Minibinder design against a Pseudomonas CdiI protein

The target is a CdiI immunity protein domain-containing protein from Pseudomonas.

Target sequence: MKKEQYANLSRLLGCYFHQDWTKEFLNSNHALEEIVKCEPVSCLRDSVKEIEHLLSQSMTETDYSELMASSLGCYFEPSGENTHYSDWLSKMAIYFKSQQ

Starting binder sequence: GVEEAFEDLEDYLKQFPGISDKVIEEIKNIAKTSKDYEEVKDKAKKVLKKASKKVPSLTESDIRKTIRMAYYTKRQIKKAQS

This is the structural model for those sequences.
């Protein structure tokens, strides 16, 4: 997985799901709502393309965990909200699409 | 990287009519010198709340986004130093 291929998603996740993200947001949905409120439509559109590519890679949840934490700088762990990376990423893409 | 993060932060703040170069430089310095998230948030919020009195287009959500960009910049600086 090449880091530049997910550059927009990495910046977005790193900015909102930083190591102290729970001091700012009640839960991941709260963070996603803030993203939609604060980010331009082009950023949401580009993020959807990157998410869809990521989901097409036939990755395990362990693979997602390593990529999301190490490469994309995302401190949110979907298991803390009783979901999987694949389901959470799919939800994010669907939500961003609905805001276009 | 570090230079892209600073550029993004500066470009974002420059969009607000009436924002001074001094305010932009203060936010950049907070990103450079603060030790953690709480310090970035508290210092940047104080600077931006004061600036918003003279920059009416700078809303509370703009202040929150600026704080996140400043903290992201701090983390890029830290990452580059390791």
């Amino acid at each position: 997985m090449k880091k530049e291929q997910y550059a927009n998603l990495s910046r977005l996740l790193g900015c909102y799901f930083h190591q102290d993200w729970t001091k700012e947001f009640l839960n991941s949905n709260h963070a996603l709502e803030e993203i939609v409120k604060c980010e331009p439509v082009s950023c949401l559109r580009d993020s959807v393309k990157e998410i869809e590519h990521l989901l097409s890679q036939s990755m395990t949840e362990t693979d997602y965990s390593e990529l999301m934490a190490s490469s994309l700088g995302c401190y949110f762990e979907p298991s803390g909200e009783n979901t999987h990376y694949s389901d959470w990423l799919s939800k994010m893409a669907i939500y961003f699409k609905s805001q276009q | 990287g570090v230079e892209e993060a600073f550029e993004d932060l500066e470009d974002y703040l420059k969009q607000f009519p009436g924002i001074s170069d001094k305010v932009i430089e203060e936010i950049k310095n907070i990103a450079k010198t603060s030790k953690d998230y709480e310090e970035v948030k508290d210092k940047a919020k104080k600077v931006l709340k004061k600036a918003s009195k003279k920059v009416p287009s700078l809303t509370e959500s703009d202040i929150r986004k600026t704080i996140r960009m400043a903290y992201y910049t701090k983390r890029q600086i830290k990452k580059a130093q390791s």

All structures and outcomes described here are computed predictions, and none is a laboratory measurement.

1. What does E4R, a charge reversal in the binder's first helix, do to the starting design? It is predicted to leave binding about the same. Neither the old glutamate nor the new arginine keeps a steady contact with the target, which may be why the sign of the charge matters little here. The starting design remains the incumbent, the best design so far.

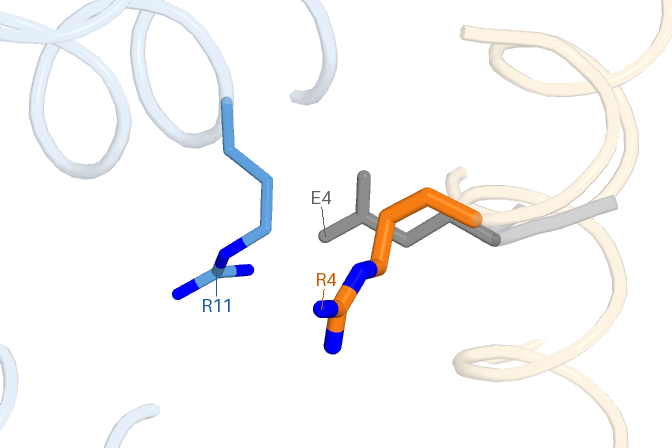
E4R is shown with target Arg11, with the old side chain in gray, the new one in orange and the target in blue. Each close-up shows one of several predicted models, with close polar atoms joined by dashes; the description keeps to bonds found in a majority of the models.

2. How does the binder fare with R75Q in helix 4? This mutation is predicted to strengthen binding, and the candidate becomes the incumbent. Arg75 hydrogen-bonds to the backbone of target Gly14 and rests against target His18, whereas the shorter, neutral glutamine only grazes these residues and target Gln19. Binder Glu38 also loses its salt bridge to target Lys23. These losses do not explain the gain, though a bulky positive side chain may be costly to accommodate here.

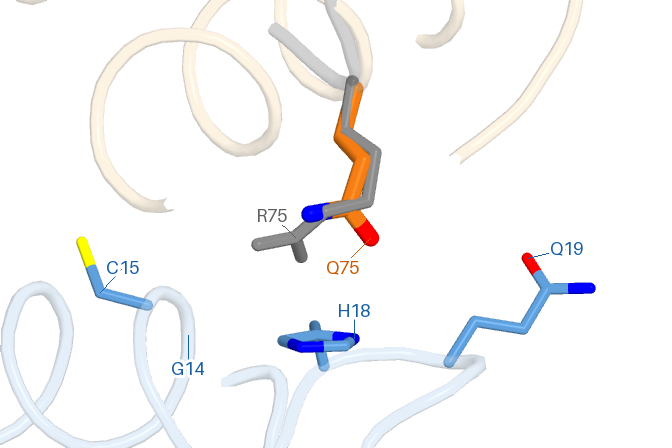
R75Q is shown with target Gly14, Cys15, His18 and Gln19.

3. What happens with I19M, in a binder loop? The candidate is predicted to weaken binding and is set aside. Neither isoleucine nor methionine makes steady contact with the target. Elsewhere, binder Lys65 settles against target Cys38, while binder Tyr37 loses touch with target Lys23. Any effect is probably indirect, and the contacts give no clear cause.

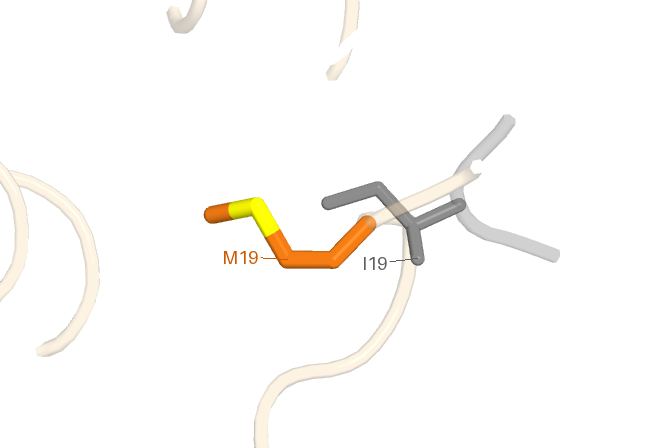
I19M is shown with the old binder laid onto the new pose, with no target residue near enough to draw.

4. What comes of K65Q, which puts a neutral amide in place of a lysine on helix 4? Binding is predicted to weaken sharply, so Lys65 stays. The lysine lies against target Glu39 and forms a salt bridge with it. Glutamine hydrogen-bonds to the same glutamate and to target Tyr16, but these neutral bonds appear to be a poor substitute for a positive charge facing the acid.

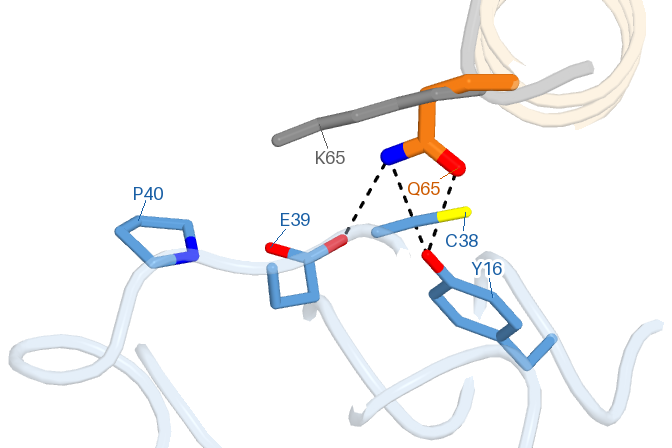
K65Q is shown with target Tyr16, Cys38, Glu39 and Pro40.

5. And R64I, one position earlier in that helix? It is predicted to weaken binding greatly and is dropped. Arg64 forms a salt bridge with target Glu34, although it also sits near the like charge of target Lys37. Isoleucine gives up both and just brushes target Glu24, while binder Tyr37 loses its packing against target Lys23. The missing bridge could contribute, but so could the shape of a short, branched side chain, and this candidate cannot separate the two.

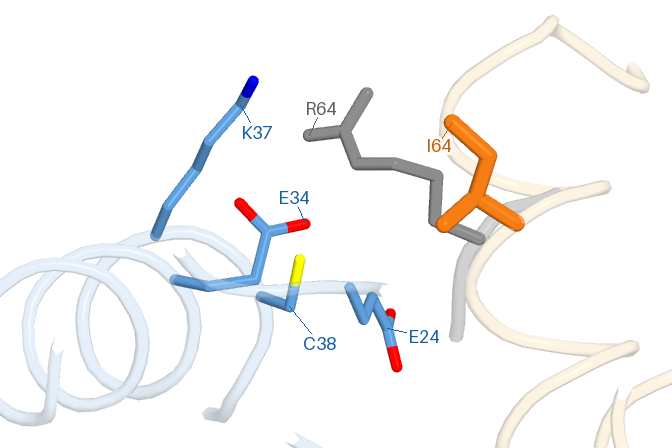
R64I is shown with target Glu24, Glu34, Lys37 and Cys38.

6. What is the effect of E38D, which shortens an acidic side chain on binder helix 3? It is predicted to strengthen binding, and the incumbent now carries R75Q/E38D. Glu38 has only a glancing contact with target Lys23 in the previous incumbent, whereas Asp38 forms a salt bridge with it. Aspartate has the same charge and one less rotatable bond, so it plausibly holds its carboxylate in a better place for this lysine.

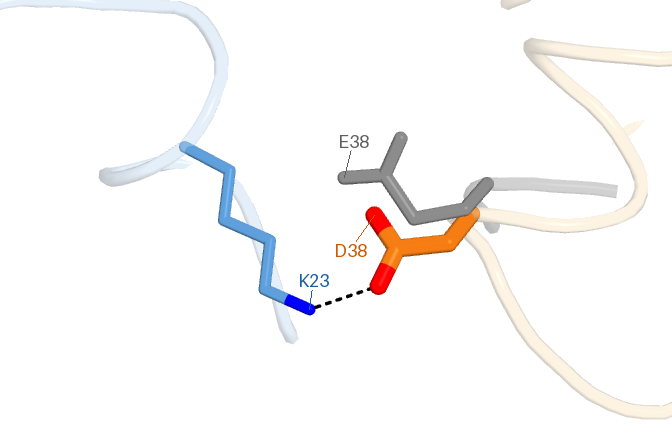
E38D is shown with target Lys23.

7. How does the neighboring mutation, Y37E, turn out? The model predicts that it weakens binding substantially, and Tyr37 is retained. The tyrosine packs against target His18, Asp20 and Lys23, while glutamate lies only against target Gln19. Binder Asp38 ends up near the like charge of target Asp20. On helix 4, binder Arg68 trades packing against target Glu34 for Cys15, and binder Tyr72 meets target Arg11. Losing a broad ring and adding a negative charge near an acidic patch may both be costly.

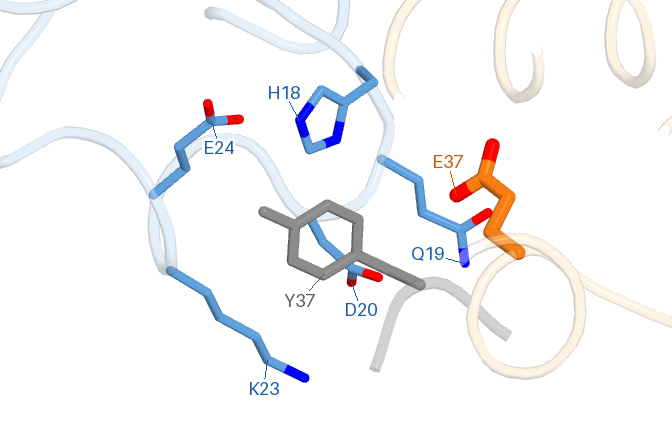
Y37E is shown with target His18, Gln19, Asp20, Lys23 and Glu24.

8. What follows from R68M, on binder helix 4? This candidate is predicted to weaken binding by a wide margin and is not kept. Arg68 packs against target Tyr16, Glu24 and Glu34 and forms salt bridges with both glutamates. Methionine lies against target Cys15, Tyr16 and Phe25 but has no charge to offer the acids.

Elsewhere, target Glu24 picks up a hydrogen bond from binder Tyr37 and a salt bridge from binder Lys41. Binder Ser61 hydrogen-bonds to target Lys37, whose charge is no longer close to binder Arg64, and binder Tyr71 loses its hydrogen bond to target Asp20. The new contacts apparently cannot replace what the arginine provides.

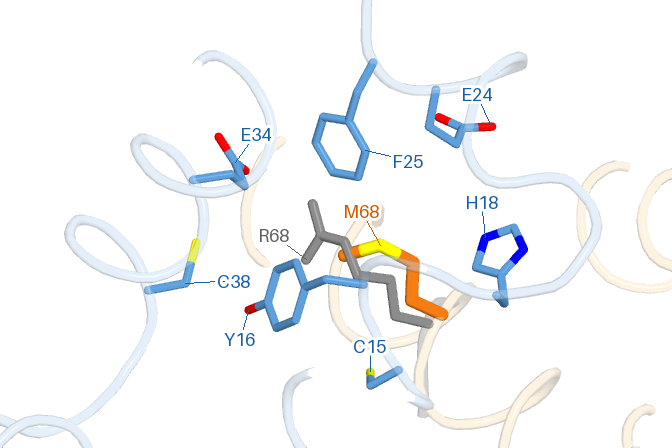
R68M is shown with target Cys15, Tyr16, Glu24, Phe25 and Glu34.

9. What does methionine do at binder position 65, in K65M? It is predicted to weaken binding markedly, leaving the incumbent in place. In this comparison Lys65 hydrogen-bonds to the backbone of target Cys38 as well as pairing with target Glu39. Methionine has a similar length but loses both interactions and leans on target Tyr16 instead. As with glutamine, the missing charged tip is the likely cause.

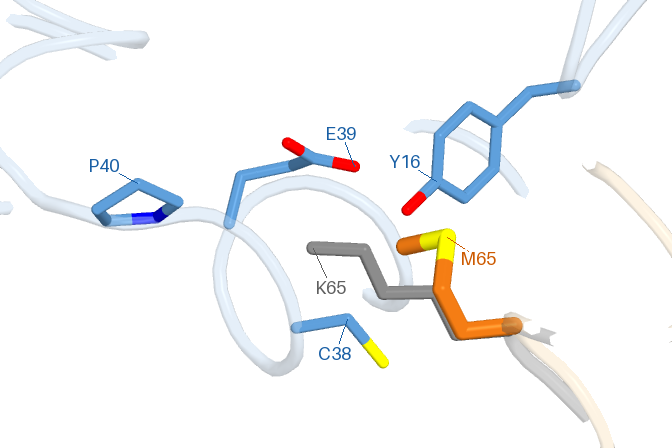
K65M is shown with target Tyr16, Cys38, Glu39 and Pro40.

10. How does Y72H, an exchange of aromatic rings on helix 4, compare with the incumbent? It is predicted to weaken binding, so the tyrosine stays. Binder Tyr72 covers target Gly14 and Cys15, while histidine keeps only the contact with Cys15. Glycine has no side chain and leaves a flat surface for a ring to lie on, which the smaller, more polar histidine probably covers less well.

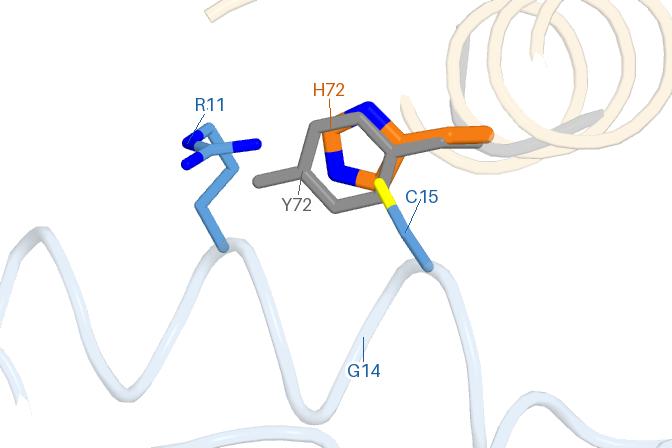
Y72H is shown with target Arg11, Gly14 and Cys15.

11. Where does R64Q leave the binder? This mutation is predicted to weaken binding and is not carried forward. Glutamine replaces the arginine's salt bridge to target Glu34 with a hydrogen bond to target Glu24, and it removes the like-charge pairing with target Lys37. A polar bond to a nearby acid thus seems insufficient to match arginine at this position.

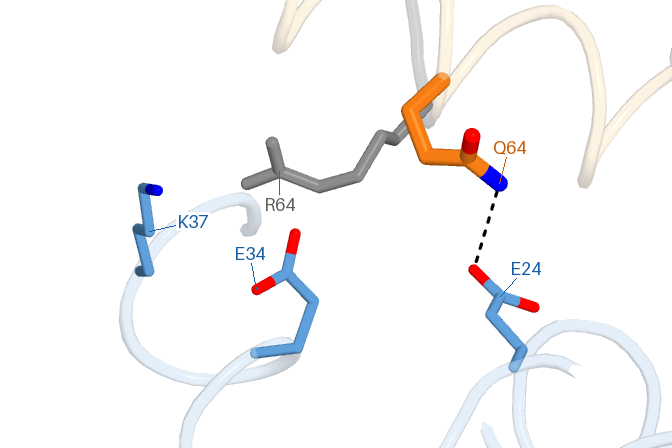
R64Q is shown with target Glu24, Glu34 and Lys37.

12. And what of R64M at the same site? Predicted binding is essentially unchanged, and the incumbent keeps Arg64. Methionine makes only slight contact with target Glu24, with neither the attraction to target Glu34 nor the repulsion from target Lys37. The salt bridge therefore looks dispensable, perhaps because the repulsion offsets it. Isoleucine and glutamine remove the same charge yet fare worse, so a long, flexible, unbranched chain may be what suits this site, although the contacts do not establish that.

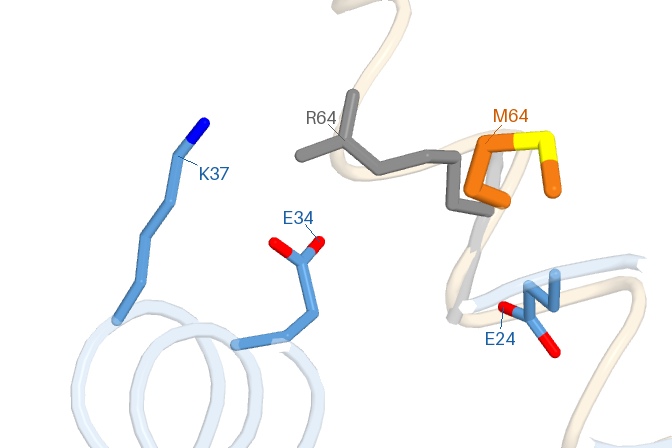
R64M is shown with target Glu24, Glu34 and Lys37.

13. What does K41V, on binder helix 3, bring? It is predicted to strengthen binding, making R75Q/E38D/K41V the incumbent. Neither the lysine nor the valine has a steady contact with the target, so the contacts offer no explanation. A small nonpolar side chain might alter the binder's own packing, or removing the charge might help the nearby Asp38 engage target Lys23, but both ideas are conjecture.

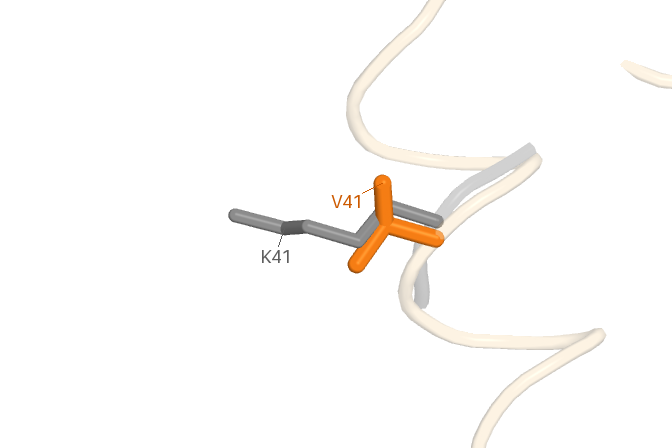
K41V is shown, with no target residue near enough to draw.

14. What happens when S61H places a ring on binder helix 4? Binding is predicted to weaken severely, and the serine is kept. Ser61 lightly touches target Lys37 and Cys38, whereas histidine packs against Cys38. The closer contact brings no predicted benefit, which suggests that there is little room here and that the ring disturbs how the helix sits on the target.

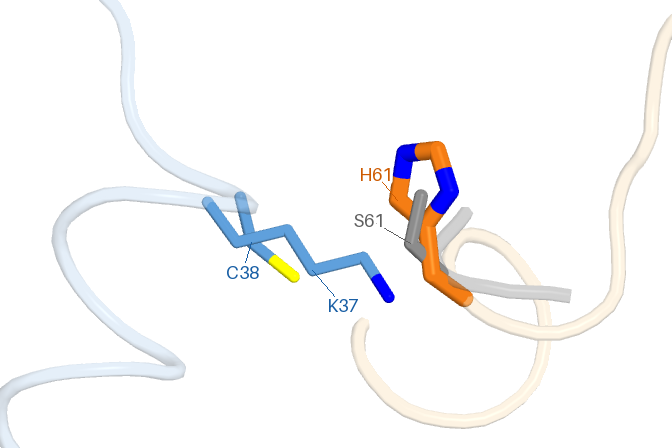
S61H is shown with target Lys37 and Cys38.

15. How does leucine perform at binder position 65, in K65L? It is predicted to weaken binding heavily and is discarded. The lysine's packing and salt bridge with target Glu39 give way to faint contacts with target Tyr16, Cys38 and Glu39. Glutamine, methionine and leucine differ in shape and polarity, yet all lack a positive charge and all bring large predicted losses. That points to the pairing with Glu39 as the important feature.

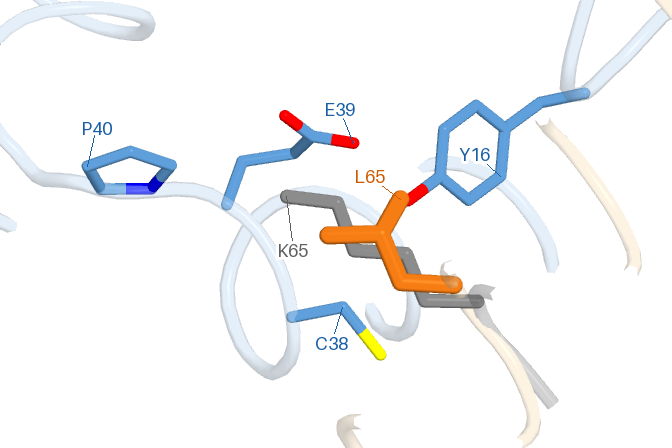
K65L is shown with target Tyr16, Cys38, Glu39 and Pro40.

16. What does I19M do now that the binder also carries E38D/K41V? This time it is predicted to leave binding roughly as it is, and the incumbent keeps Ile19. Again neither side chain has a steady hold on the target. The earlier predicted loss may depend on the surrounding sequence or reflect variation between predictions, but methionine shows no advantage in either setting.

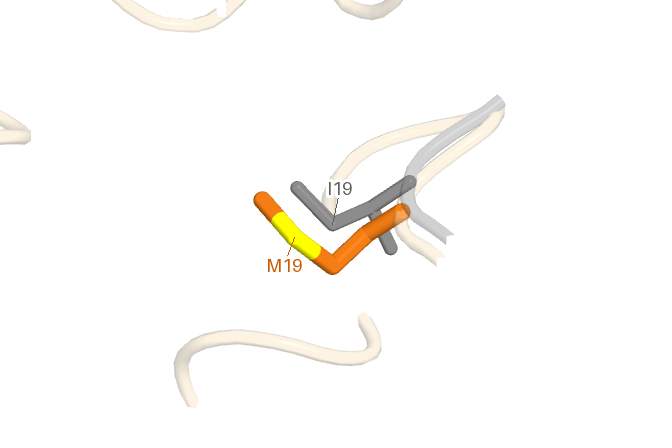
I19M is shown, with no target residue within drawing distance.

17. How does R68K, which swaps one positive side chain for another, affect the binder? It is predicted to weaken binding sharply, so Arg68 remains. Lysine still forms salt bridges with target Glu24 and Glu34, but it no longer packs against them and lies instead against target Cys15, Tyr16 and Phe25. Charge alone appears insufficient. Arginine's flat guanidinium group reaches farther and can donate hydrogen bonds in several directions, which probably suits the space between these acids better than lysine's compact amino group.

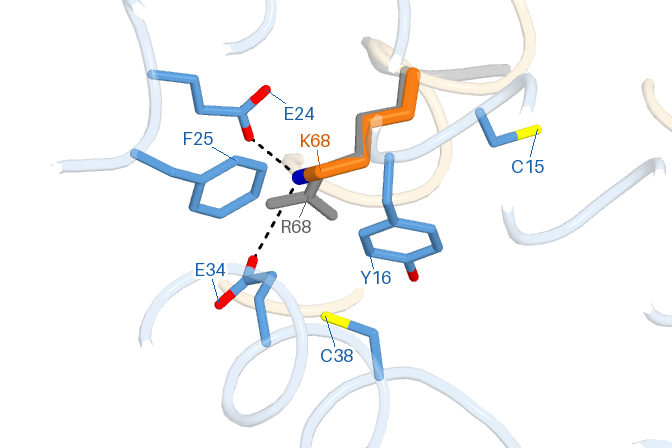
R68K is shown with target Cys15, Tyr16, Glu24, Phe25 and Glu34.

18. What results from R68A, which trims that binder side chain to a methyl group? This mutation is predicted to weaken binding greatly and is not adopted. The salt bridges to target Glu24 and Glu34 disappear, along with the packing against them and Tyr16, leaving a marginal contact with target Cys15. Together with methionine and lysine, alanine suggests that the site depends on arginine's combination of charge, reach and shape.

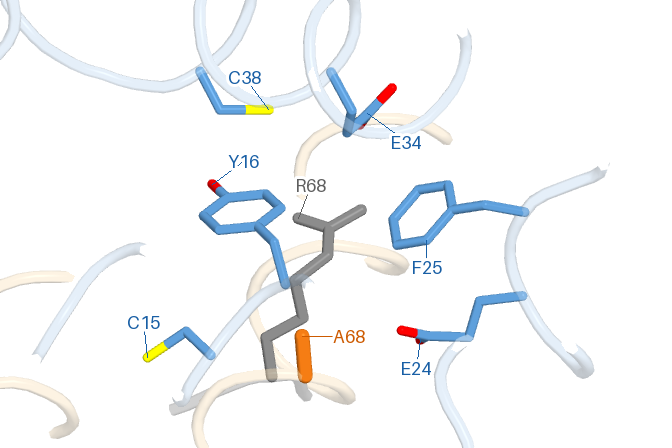
R68A is shown with target Cys15, Tyr16, Glu24, Phe25 and Glu34.

The best design overall carries R75Q/E38D/K41V. It is predicted to bind far more strongly than the starting design, and its interface is modelled with confidence.

Final binder sequence: GVEEAFEDLEDYLKQFPGISDKVIEEIKNIAKTSKDYDEVVDKAKKVLKKASKKVPSLTESDIRKTIRMAYYTKQQIKKAQS

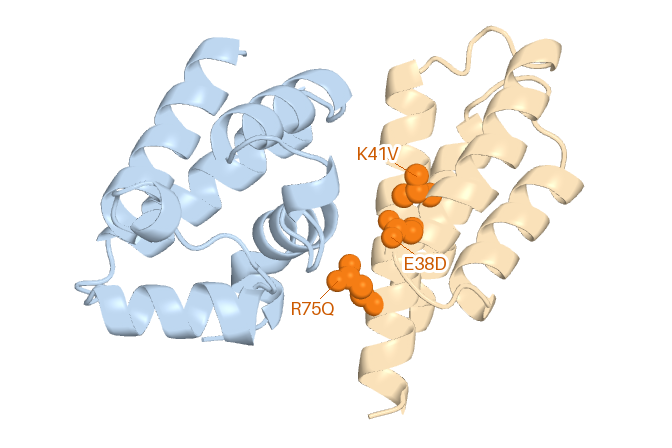
The final complex is shown with the target in pale blue, the binder in pale orange and the side chains changed by R75Q/E38D/K41V as orange spheres.

For this target, the predictions favor a binder whose helix 4 presents positive side chains to the target's glutamates. Binder position 68 calls specifically for arginine, bridging target Glu24 and Glu34, and position 65 for lysine, paired with target Glu39. Position 64 is more tolerant, with methionine doing about as well as the arginine that meets target Glu34.

They also favor tyrosines at binder position 37, against target His18, Asp20 and Lys23, and at position 72, over target Gly14 and Cys15. Binder Tyr71 packs against target His18 and hydrogen-bonds to Asp20, though no candidate tests its importance. Aspartate is preferred to glutamate at binder position 38, opposite target Lys23. Glutamine at 75 and valine at 41 are favored over the original positive residues, for reasons the contacts leave open.

The predictions argue against neutral side chains at binder position 65, even the conservative lysine at 68, isoleucine or glutamine at 64, glutamate at 37, a smaller ring at 72 and a bulky ring in place of the small serine at 61.